# Editing an antibody Fv against a Pseudomonas DUF551 protein

The target is a DUF551 domain-containing protein from Pseudomonas, possibly a single domain of it.

Target sequence: MSDWIKCSERLPPIRQHVLAYRLGRKTNDGPFFAMTCGNEHRPWRYIDGDRCDITPTHWQPLPSPPTE

Starting Fv: VH: EVQLVESGGGLVKPGGSLRLSCAASGFTISSANMHWVRQTPEKRLEWVATITSGRGSTYFPDSVKGRFTISRDNAKNSLYLQMNSLRAEDTAVYYCARQVSRFVGSDNIIIKVWGQGTTVTVSS VL: DIVMTQTPLSLSVTPGQPASISCKSSQRLVDSNGRTALNWYLQKPGQSPQLLIYYVSRRLSGVPDRFSGSGSGTDFTLKISRVEAEDVGVYYCMQGKQYPVTFGGGTKVEIK

Folding the sequences together gives this model.
């Protein structure tokens, strides 16, 4: 079973495409594809390169491609 | 930076044909849903074509269906609109546009990146 | 087809004053995931359209917070809390729920 990783615990490797989610108190956003860049000021981007207007709270790696 | 640059507009007589080109940079053309949107002389915006990412399913409104085709050339990273049997009402500025995705599982259309447009005039 | 109706057709606003633009759809724009496919664009003079707001109320990164979107169902509003000279142009709503993709007729915003 895939589990969500808290962004407060660790971030994905830079430029790795992941599934991201923002779990809020009253509202939620996601899931969406995202990545981190090496810029500490604004680390999250959508995979199209835009800076995220939604700051994820959780992420998980994308599944490996099928082998058969 | 993501950019779209249209070309190929001009003056054409009714019943004629014209092919518009859109050169994409900053992303791979086949990775995104791409659209053509036109703006009439009255400043109304009208969507006229879509080609989806990947396999490239195409969609058209009834006003152009059967007359317009949309295609892409991945080697040239370019999008095309072939317009046949042109009519006076096809006179417009034609924009190439890229859709963005925000949420997985959403089929909602969000058009973010627009080119500068190319003008097509259809008149006798 | 989903018809998008904008009012007013034009607005003349004193700088620093608010502006409000209405967009009404002929059908509900909520999808099966509970998202509402209503977007707002600004076309400044001599420019191509630019996306301001998607999903009713989400400002694209870099759009000033004086722009706000609201609404639900079939009734939507774009508000500019304090109009500045750079806000001049034509505003369009767009539904992205289904083909054919359709735009409102536009609202021209001018400074008095």
């Amino acid at each position: 079973m895939s589990d969500w990783i808290k962004c407060s615990e660790r971030l994905p490797p830079i430029r790795q495409h992941v599934l991201a989610y923002r779990l809020g108190r009253k509202t939620n956003d996601g899931p969406f594809f995202a990545m981190t860049c090496g810029n500490e000021h604004r680390p999250w981007r959508y995979i199209d390169g835009d800076r995220c207007d939604i700051t994820p709270t959780h992420w998980q790696p994308l599944p490996s491609p099928p082998t058969e | 930076e993501v950019q779209l640059v249209e070309s190929g507009g001009g003056l054409v007589k009714p019943g004629g044909s014209l092919r518009l080109s859109c050169a994409a940079s900053g992303f791979t053309i086949s990775s995104a849903n791409m659209h053509w949107v036109r703006q009439t002389p009255e400043k109304r915006l009208e969507w006229v074509a879509t080609i989806t990412s990947g396999r490239g399913s195409t969609y058209f409104p009834d006003s152009v269906k059967g007359r317009f085709t949309i295609s892409r050339d991945n080697a040239k990273n370019s999008l095309y609109l072939q317009m046949n049997s042109l009519r006076a009402e096809d006179t417009a500025v034609y924009y190439c546009a890229r859709q963005v995705s925000r949420f997985v599982g959403s089929d909602n259309i969000i058009i973010k990146v627009w080119g500068q447009g190319t003008t097509v005039t259809v008149s006798s | 087809d989903i018809v998008m109706t904008q009012t007013p057709l034009s607005l003349s606003v004193t700088p620093g004053q608010p502006a409000s633009i209405s967009c009404k759809s002929s059908q509900r724009l909520v999808d099966s995931n509970g998202r509402t496919a209503l977007n707002w664009y600004l076309q400044k003079p001599g420019q191509s359209p630019q996306l301001l707001i998607y999903y009713v109320s989400r400002r694209l990164s870099g759009v000033p917070d004086r722009f706000s979107g609201s609404g639900s169902g079939t009734d939507f509003t774009l508000k500019i809390s304090r109009v500045e000279a750079e806000d001049v142009g034509v505003y369009y709503c767009m539904q992205g729920k289904q083909y054919p993709v359709t735009f409102g007729g536009g609202t021209k915003v001018e400074i008095k």

The target site comprises strand residues L19, F32 and F33 and loop residues R22, N28 to P31, Y46, D48, D50, R51, D53 and I54. Binder residues carry a VH or VL prefix, and unprefixed residues are the target's. Numbering is sequential along each chain.

All structures and outcomes here are computed predictions, untested by experiment. Each design is made from, and compared with, the best so far, called the parent.

## VH F103I, VH V104I and VL R35Y

Against the starting Fv, the predicted outcome is a gain. In CDR-H3, VH I103 keeps the phenylalanine's contacts with D29 and G30 but gives up F32 and I54. VH I104, like valine, forms a backbone hydrogen bond with P31 and rests against P31, F32 and F33, perhaps filling this hydrophobic patch better. VL Y35 loses arginine's hydrogen bond to the G30 backbone and only grazes that loop. Nearby, VH R102 switches a salt bridge from D48 to D53 and gains a hydrogen bond to Y46. The edits carry forward together.

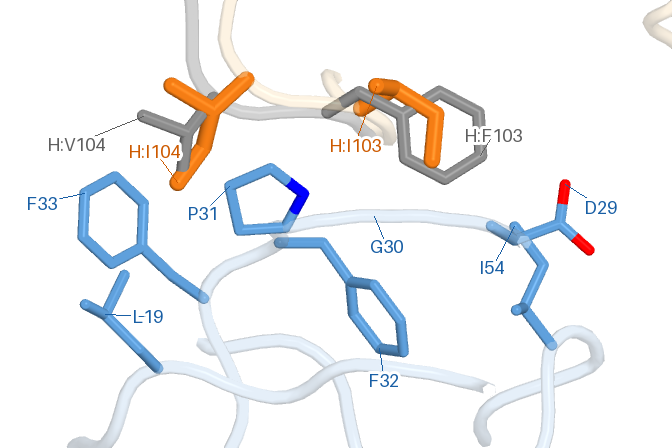
VH F103I and VH V104I near D29 to F33, with old side chains gray, new ones orange and target residues blue. Here and below, any dashes link polar atoms that lie close in one sampled model; some don't hold up in repeat predictions, and the text doesn't count them.

## VH R102Y, VL Y54K and VL L60K

Predicted target engagement is reduced. VH Y102 still lies against Y46, but a hydrogen bond to D50 replaces arginine's salt bridges to D50 and D53. VL K54 pairs with D53 while losing tyrosine's hydrogen bond to Y46, and VL position 60 stays peripheral. The added lysines apparently cannot make up for the lost interactions.

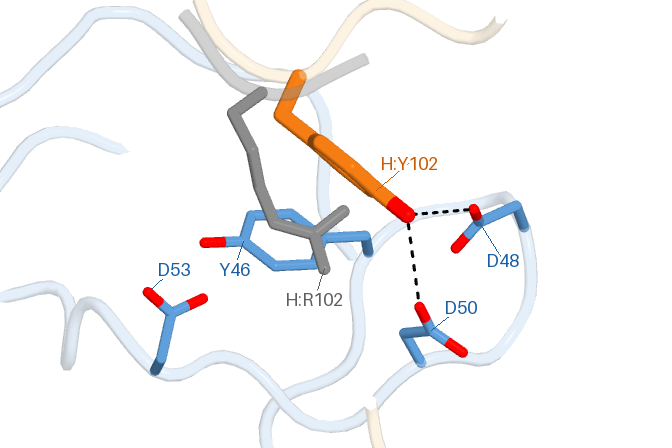
VH R102Y beside Y46, D48, D50 and D53.

## VH I104Y, VL Y54I and VL S61N

This is likely a far poorer binder than the parent. It cannot be placed reliably on the target, so explanations rest on the parent's contacts. Tyrosine may crowd the P31, F32 and F33 patch, while VL I54 lacks the hydroxyl that bonds to Y46 and D53. VL S61N alters a contact with R51.

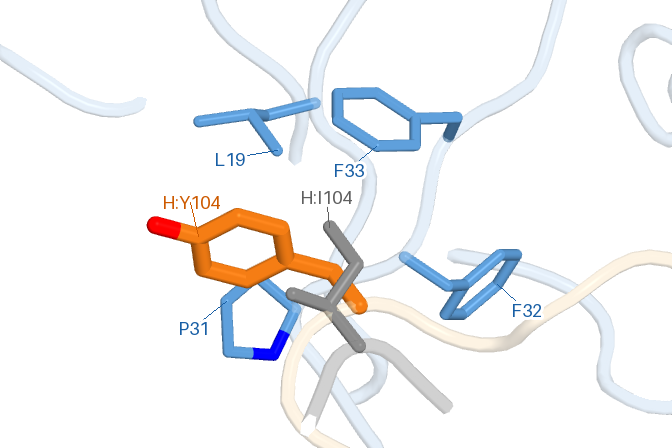
VH I104Y beside L19, P31, F32 and F33.

## VL Y35F, VL Y54P and VL R58Y

The computed outcome is a large loss, with no dependable binding geometry. Proline removes the framework tyrosine's hydrogen bonds and may distort the backbone, and VL Y58 cannot reproduce arginine's salt bridge to D29. VL Y35F deletes a hydroxyl near the same target loop.

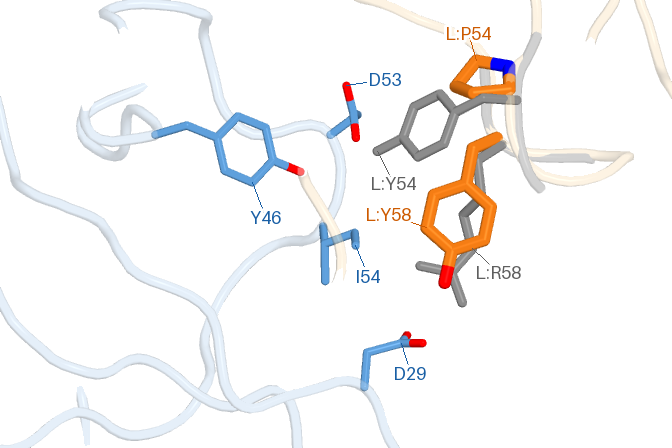
VL R58Y and VL Y54P overlaid on the parent's pose, near D29, Y46, D53 and I54.

## VL Y35H and VL S61Y

Modelled engagement is comparable to the parent's. VL H35 loses tyrosine's glancing contact, while VL Y61 keeps serine's contact with R51 and adds a hydrogen bond. VH R102 regains D48 but loses its hydrogen bond to Y46. These shifts may cancel, and the parent stays.

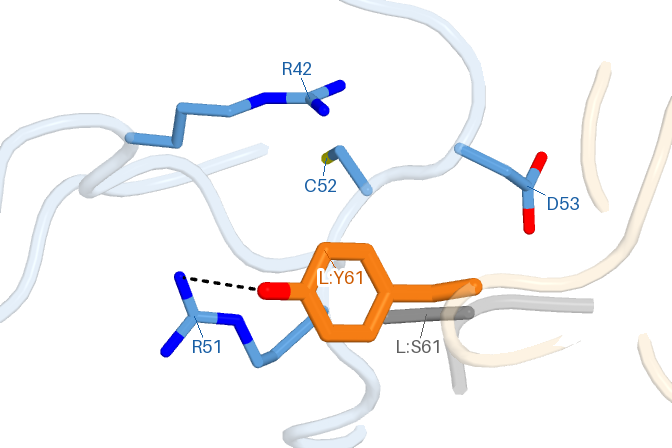
VL S61Y beside R42, R51, C52 and D53.

## VH I29V, VH I103F and VH I104V

These edits likely make a poorer binder. VH position 29 stays off the interface, VH F103 recovers F32 and I54, and VH V104 keeps isoleucine's partners. However, the VH R98 salt bridge to D48 and the VH R102 hydrogen bond to Y46 disappear. The isoleucines may position neighboring CDR-H3 residues better, even though phenylalanine touches more of the target.

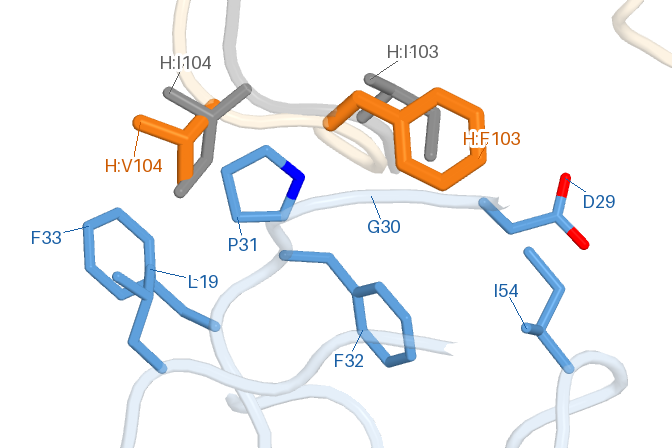
VH I103F and VH I104V near D29 to F33 and I54.

## VL T36N and VL R58K

The predicted result is a gain, and this design becomes the parent. Neither residue at VL position 36 makes steady target contact. In CDR-L2, VL K58 keeps arginine's salt bridge to D29, remains near the like-charged R22 and loses contact with I54. These contacts do not explain the improvement.

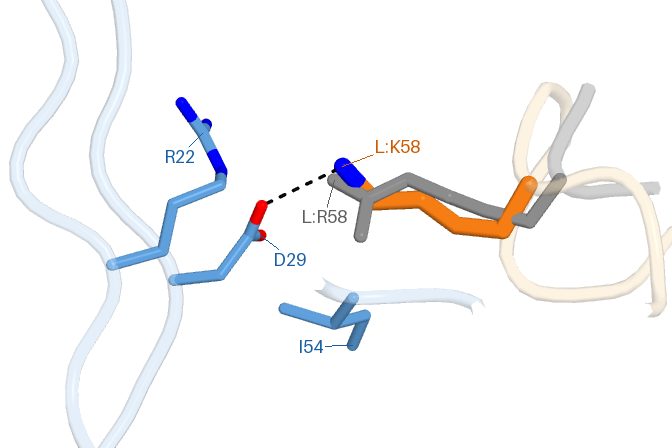
VL R58K beside R22, D29 and I54.

## VH V100L, VH I104P and VL Y35L

Expected engagement falls sharply, and no reliable complex emerges. Proline has no amide hydrogen and restricts the backbone, which may break the bond from VH position 104 to P31. Leucine cannot supply the hydrogen bonds that VL Y35 now makes to D29 and the G30 backbone. VH V100L enlarges a residue that only brushes D48 and D50.

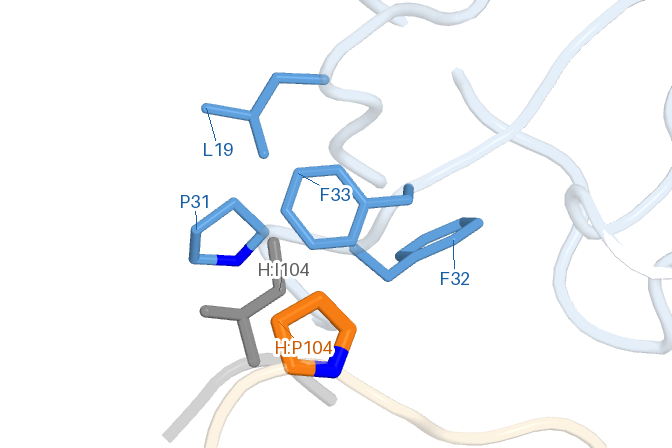
VH I104P beside L19, P31, F32 and F33.

## VH I103G and VL Y35R

This pair likely binds far more weakly than the parent, and its placement is uncertain. Glycine removes the side chain lying against D29 and G30 and may loosen CDR-H3. Arginine returns to CDR-L1 in place of a tyrosine that hydrogen-bonds to those same residues.

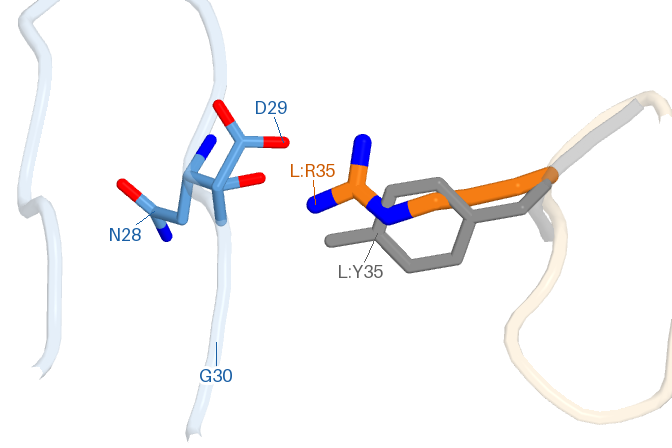
VL Y35R overlaid on the parent's pose, near N28, D29 and G30.

## VH I104V, VL Y35R and VL L60A

The modelled outcome is a large loss, without a trustworthy pose. The edits trim the side chain against F32 and F33, replace the tyrosine bonded to D29 and shorten a leucine skimming D53. VH V104 and VL R35 both contact the target in the starting Fv, so their effects may depend on context.

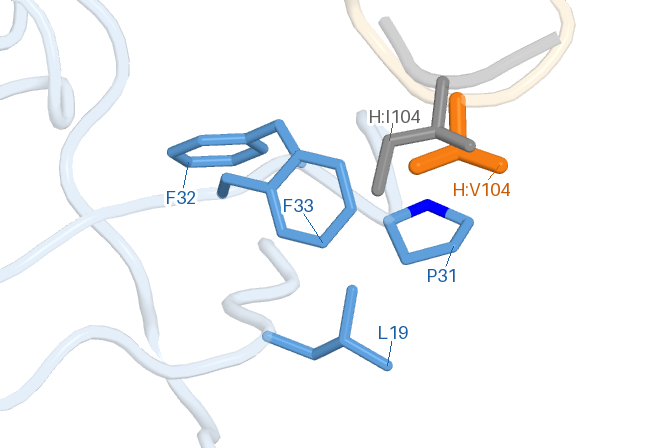
VH I104V beside L19, P31, F32 and F33.

## VH I29V, VH S57T and VL V56G

Predicted engagement improves, and these edits carry forward. They sit in CDR-H1, CDR-H2 and CDR-L2, respectively, and none contacts the target steadily before or after. An effect on loop shape is possible, but the contacts offer no explanation.

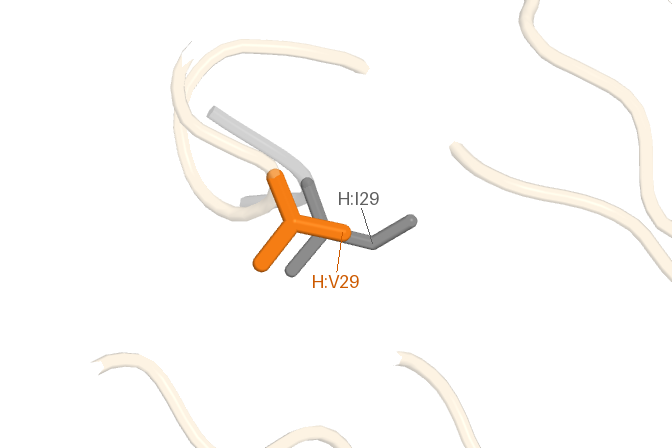
VH I29V, with no target residue close enough to draw.

## VH R102K, VH I103Q and VL K58R

This is likely a much poorer binder, with no well-defined pose. Lysine keeps the charge of VH R102 but lacks the flat guanidinium group that may suit Y46, D48 and D50. Glutamine puts a polar group where VH I103 now meets F32 as well as D29 and G30. VL K58R restores an earlier partner for D29.

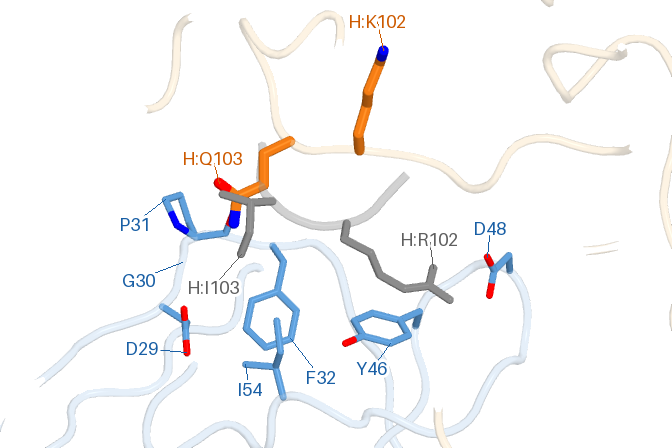
VH I103Q and VH R102K overlaid on the parent's pose, near D29, F32, Y46 and D48.

## VH R102H and VL S61Y

The computed result is a large loss. VH H102 still touches Y46, but histidine is shorter and mostly neutral, and the salt bridges to D48 and D50 vanish. VL Y54 also loses its hydrogen bond to Y46. VL Y61 adds contact with R42 and a hydrogen bond to R51. Since VL S61Y appears earlier in a design on par with its parent, the histidine is the likelier cause.

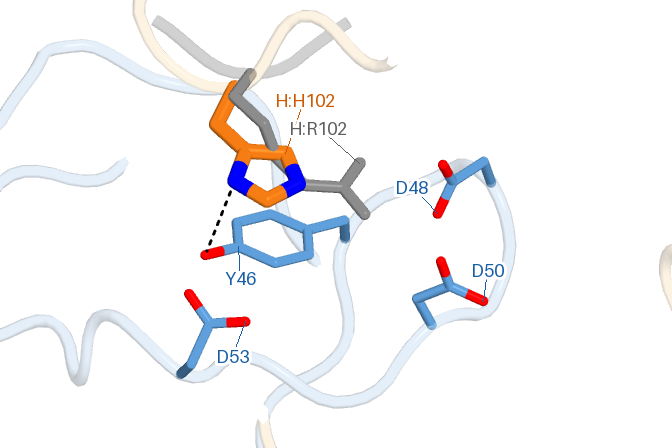
VH R102H beside Y46, D48, D50 and D53.

## VH R102I, VL Y54D and VL L60D

Modelled engagement is greatly reduced, leaving the new contacts unresolved. Isoleucine cannot make arginine's salt bridges to D48 and D50. Both new aspartates occupy positions near D53, where repulsion is plausible, and one replaces a hydrogen-bonding tyrosine.

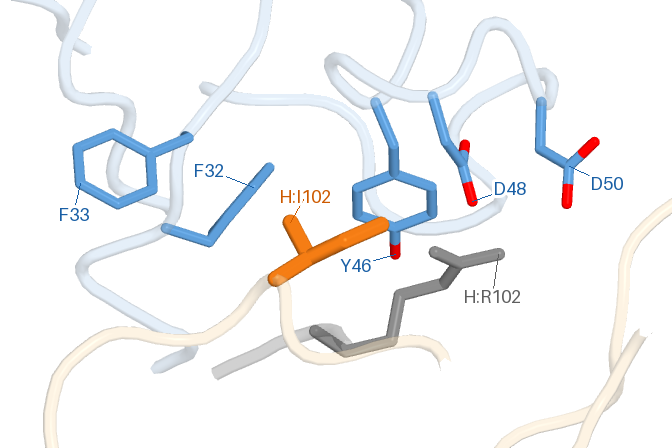
VH R102I beside F32, F33, Y46, D48 and D50.

## VH I103E, VH K112S and VL R59N

These edits likely give a far weaker binder, which cannot be positioned with confidence. Glutamate brings negative charge beside D29, serine removes the VH K112 salt bridge to D50, and asparagine removes a positive charge near D53. Each plausibly worsens the match to this acidic surface.

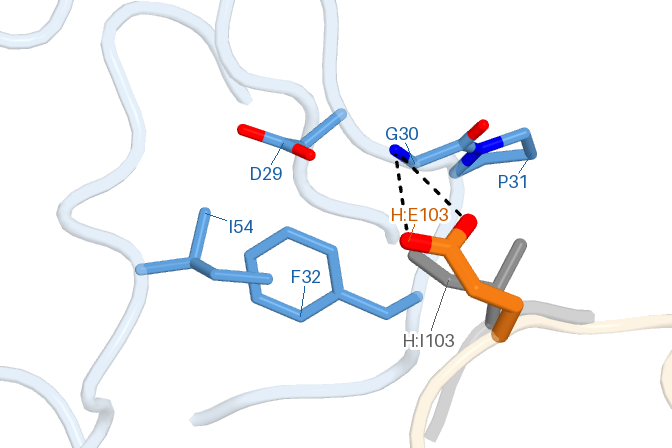
VH I103E beside D29 to F32 and I54.

## VH R98W, VH V100D and VH I104H

The expected outcome is a large loss, with no settled geometry. Tryptophan forfeits the VH R98 salt bridge to D48, aspartate may repel D48 and D50, and histidine brings polarity to the hydrophobic patch at F32 and F33.

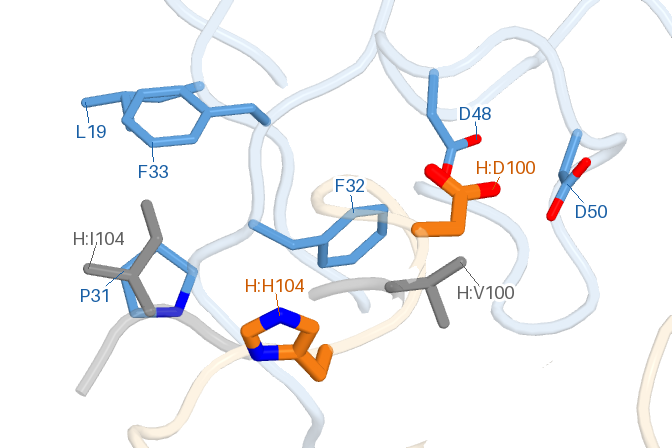
VH I104H and VH V100D overlaid on the parent's pose, near P31 to F33, D48 and D50.

## VH V100L, VL Y35R and VL S61T

Predicted engagement drops steeply, and the pose is uncertain. Leucine adds bulk near D48 and D50, as threonine does near R51, while arginine replaces the tyrosine bonded to D29. Every design restoring VL R35 fares badly, although none tests it alone.

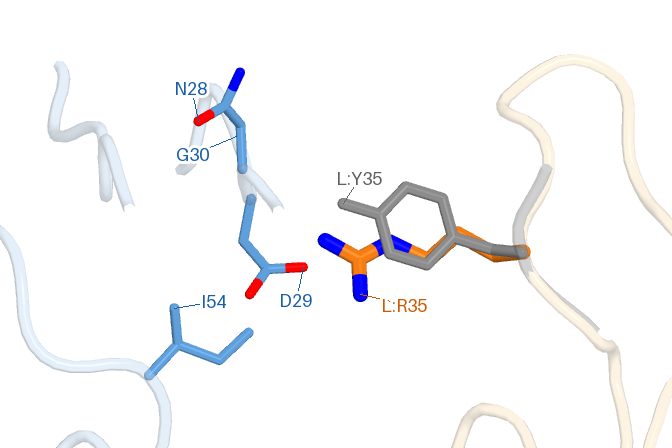
VL Y35R overlaid on the parent's pose, near N28, D29, G30 and I54.

## VH I104Y, VL K58M and VL S61N

This design likely binds much more poorly than the parent and yields no reliable complex. Tyrosine again may be too large for the P31, F32 and F33 patch. Methionine removes the charge that pairs VL K58 with D29, and asparagine changes the side chain against R51.

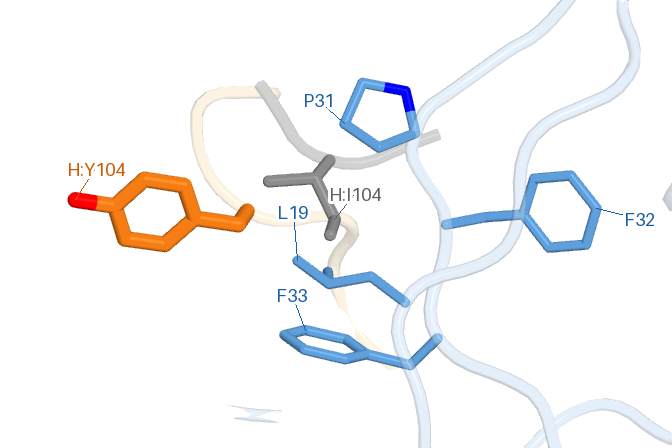
VH I104Y overlaid on the parent's pose, near L19, P31, F32 and F33.

## What this target wants from a binder

The best design combines VH I29V, VH S57T, VH F103I and VH V104I with VL R35Y, VL T36N, VL V56G and VL R58K. It is predicted to bind far better than the starting Fv, with moderate confidence in its interface.

Final Fv: VH: EVQLVESGGGLVKPGGSLRLSCAASGFTVSSANMHWVRQTPEKRLEWVATITSGRGTTYFPDSVKGRFTISRDNAKNSLYLQMNSLRAEDTAVYYCARQVSRIIGSDNIIIKVWGQGTTVTVSS VL: DIVMTQTPLSLSVTPGQPASISCKSSQRLVDSNGYNALNWYLQKPGQSPQLLIYYGSKRLSGVPDRFSGSGSGTDFTLKISRVEAEDVGVYYCMQGKQYPVTFGGGTKVEIK

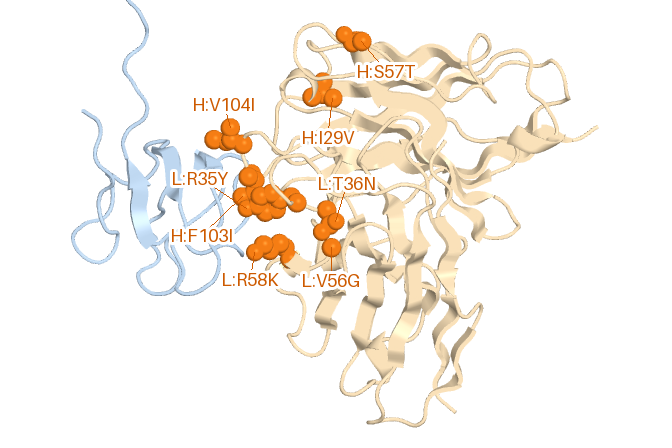
The final complex, with the target pale blue, the binder pale orange and side chains that differ from the start as orange spheres.

The predictions favor positive charge facing the target's aspartates: VH R98 at D48, VH R102 at D48 and D50, VH K112 at D50 and VL K58 at D29. They favor medium, branched hydrophobic side chains at VH I103 and VH I104 along D29 to F33, with the backbone hydrogen bond to P31 intact. Tyrosines supply further hydrogen bonds, VL Y35 to D29 and VL Y54 to Y46 and D53.

They disfavor replacing VH R102 or VL Y54, restoring VL R35, adding acidic residues near the aspartates, and putting glycine or polar residues at VH position 103 or proline or aromatic rings at VH position 104. Because every design combines edits, these preferences for individual positions remain inferences.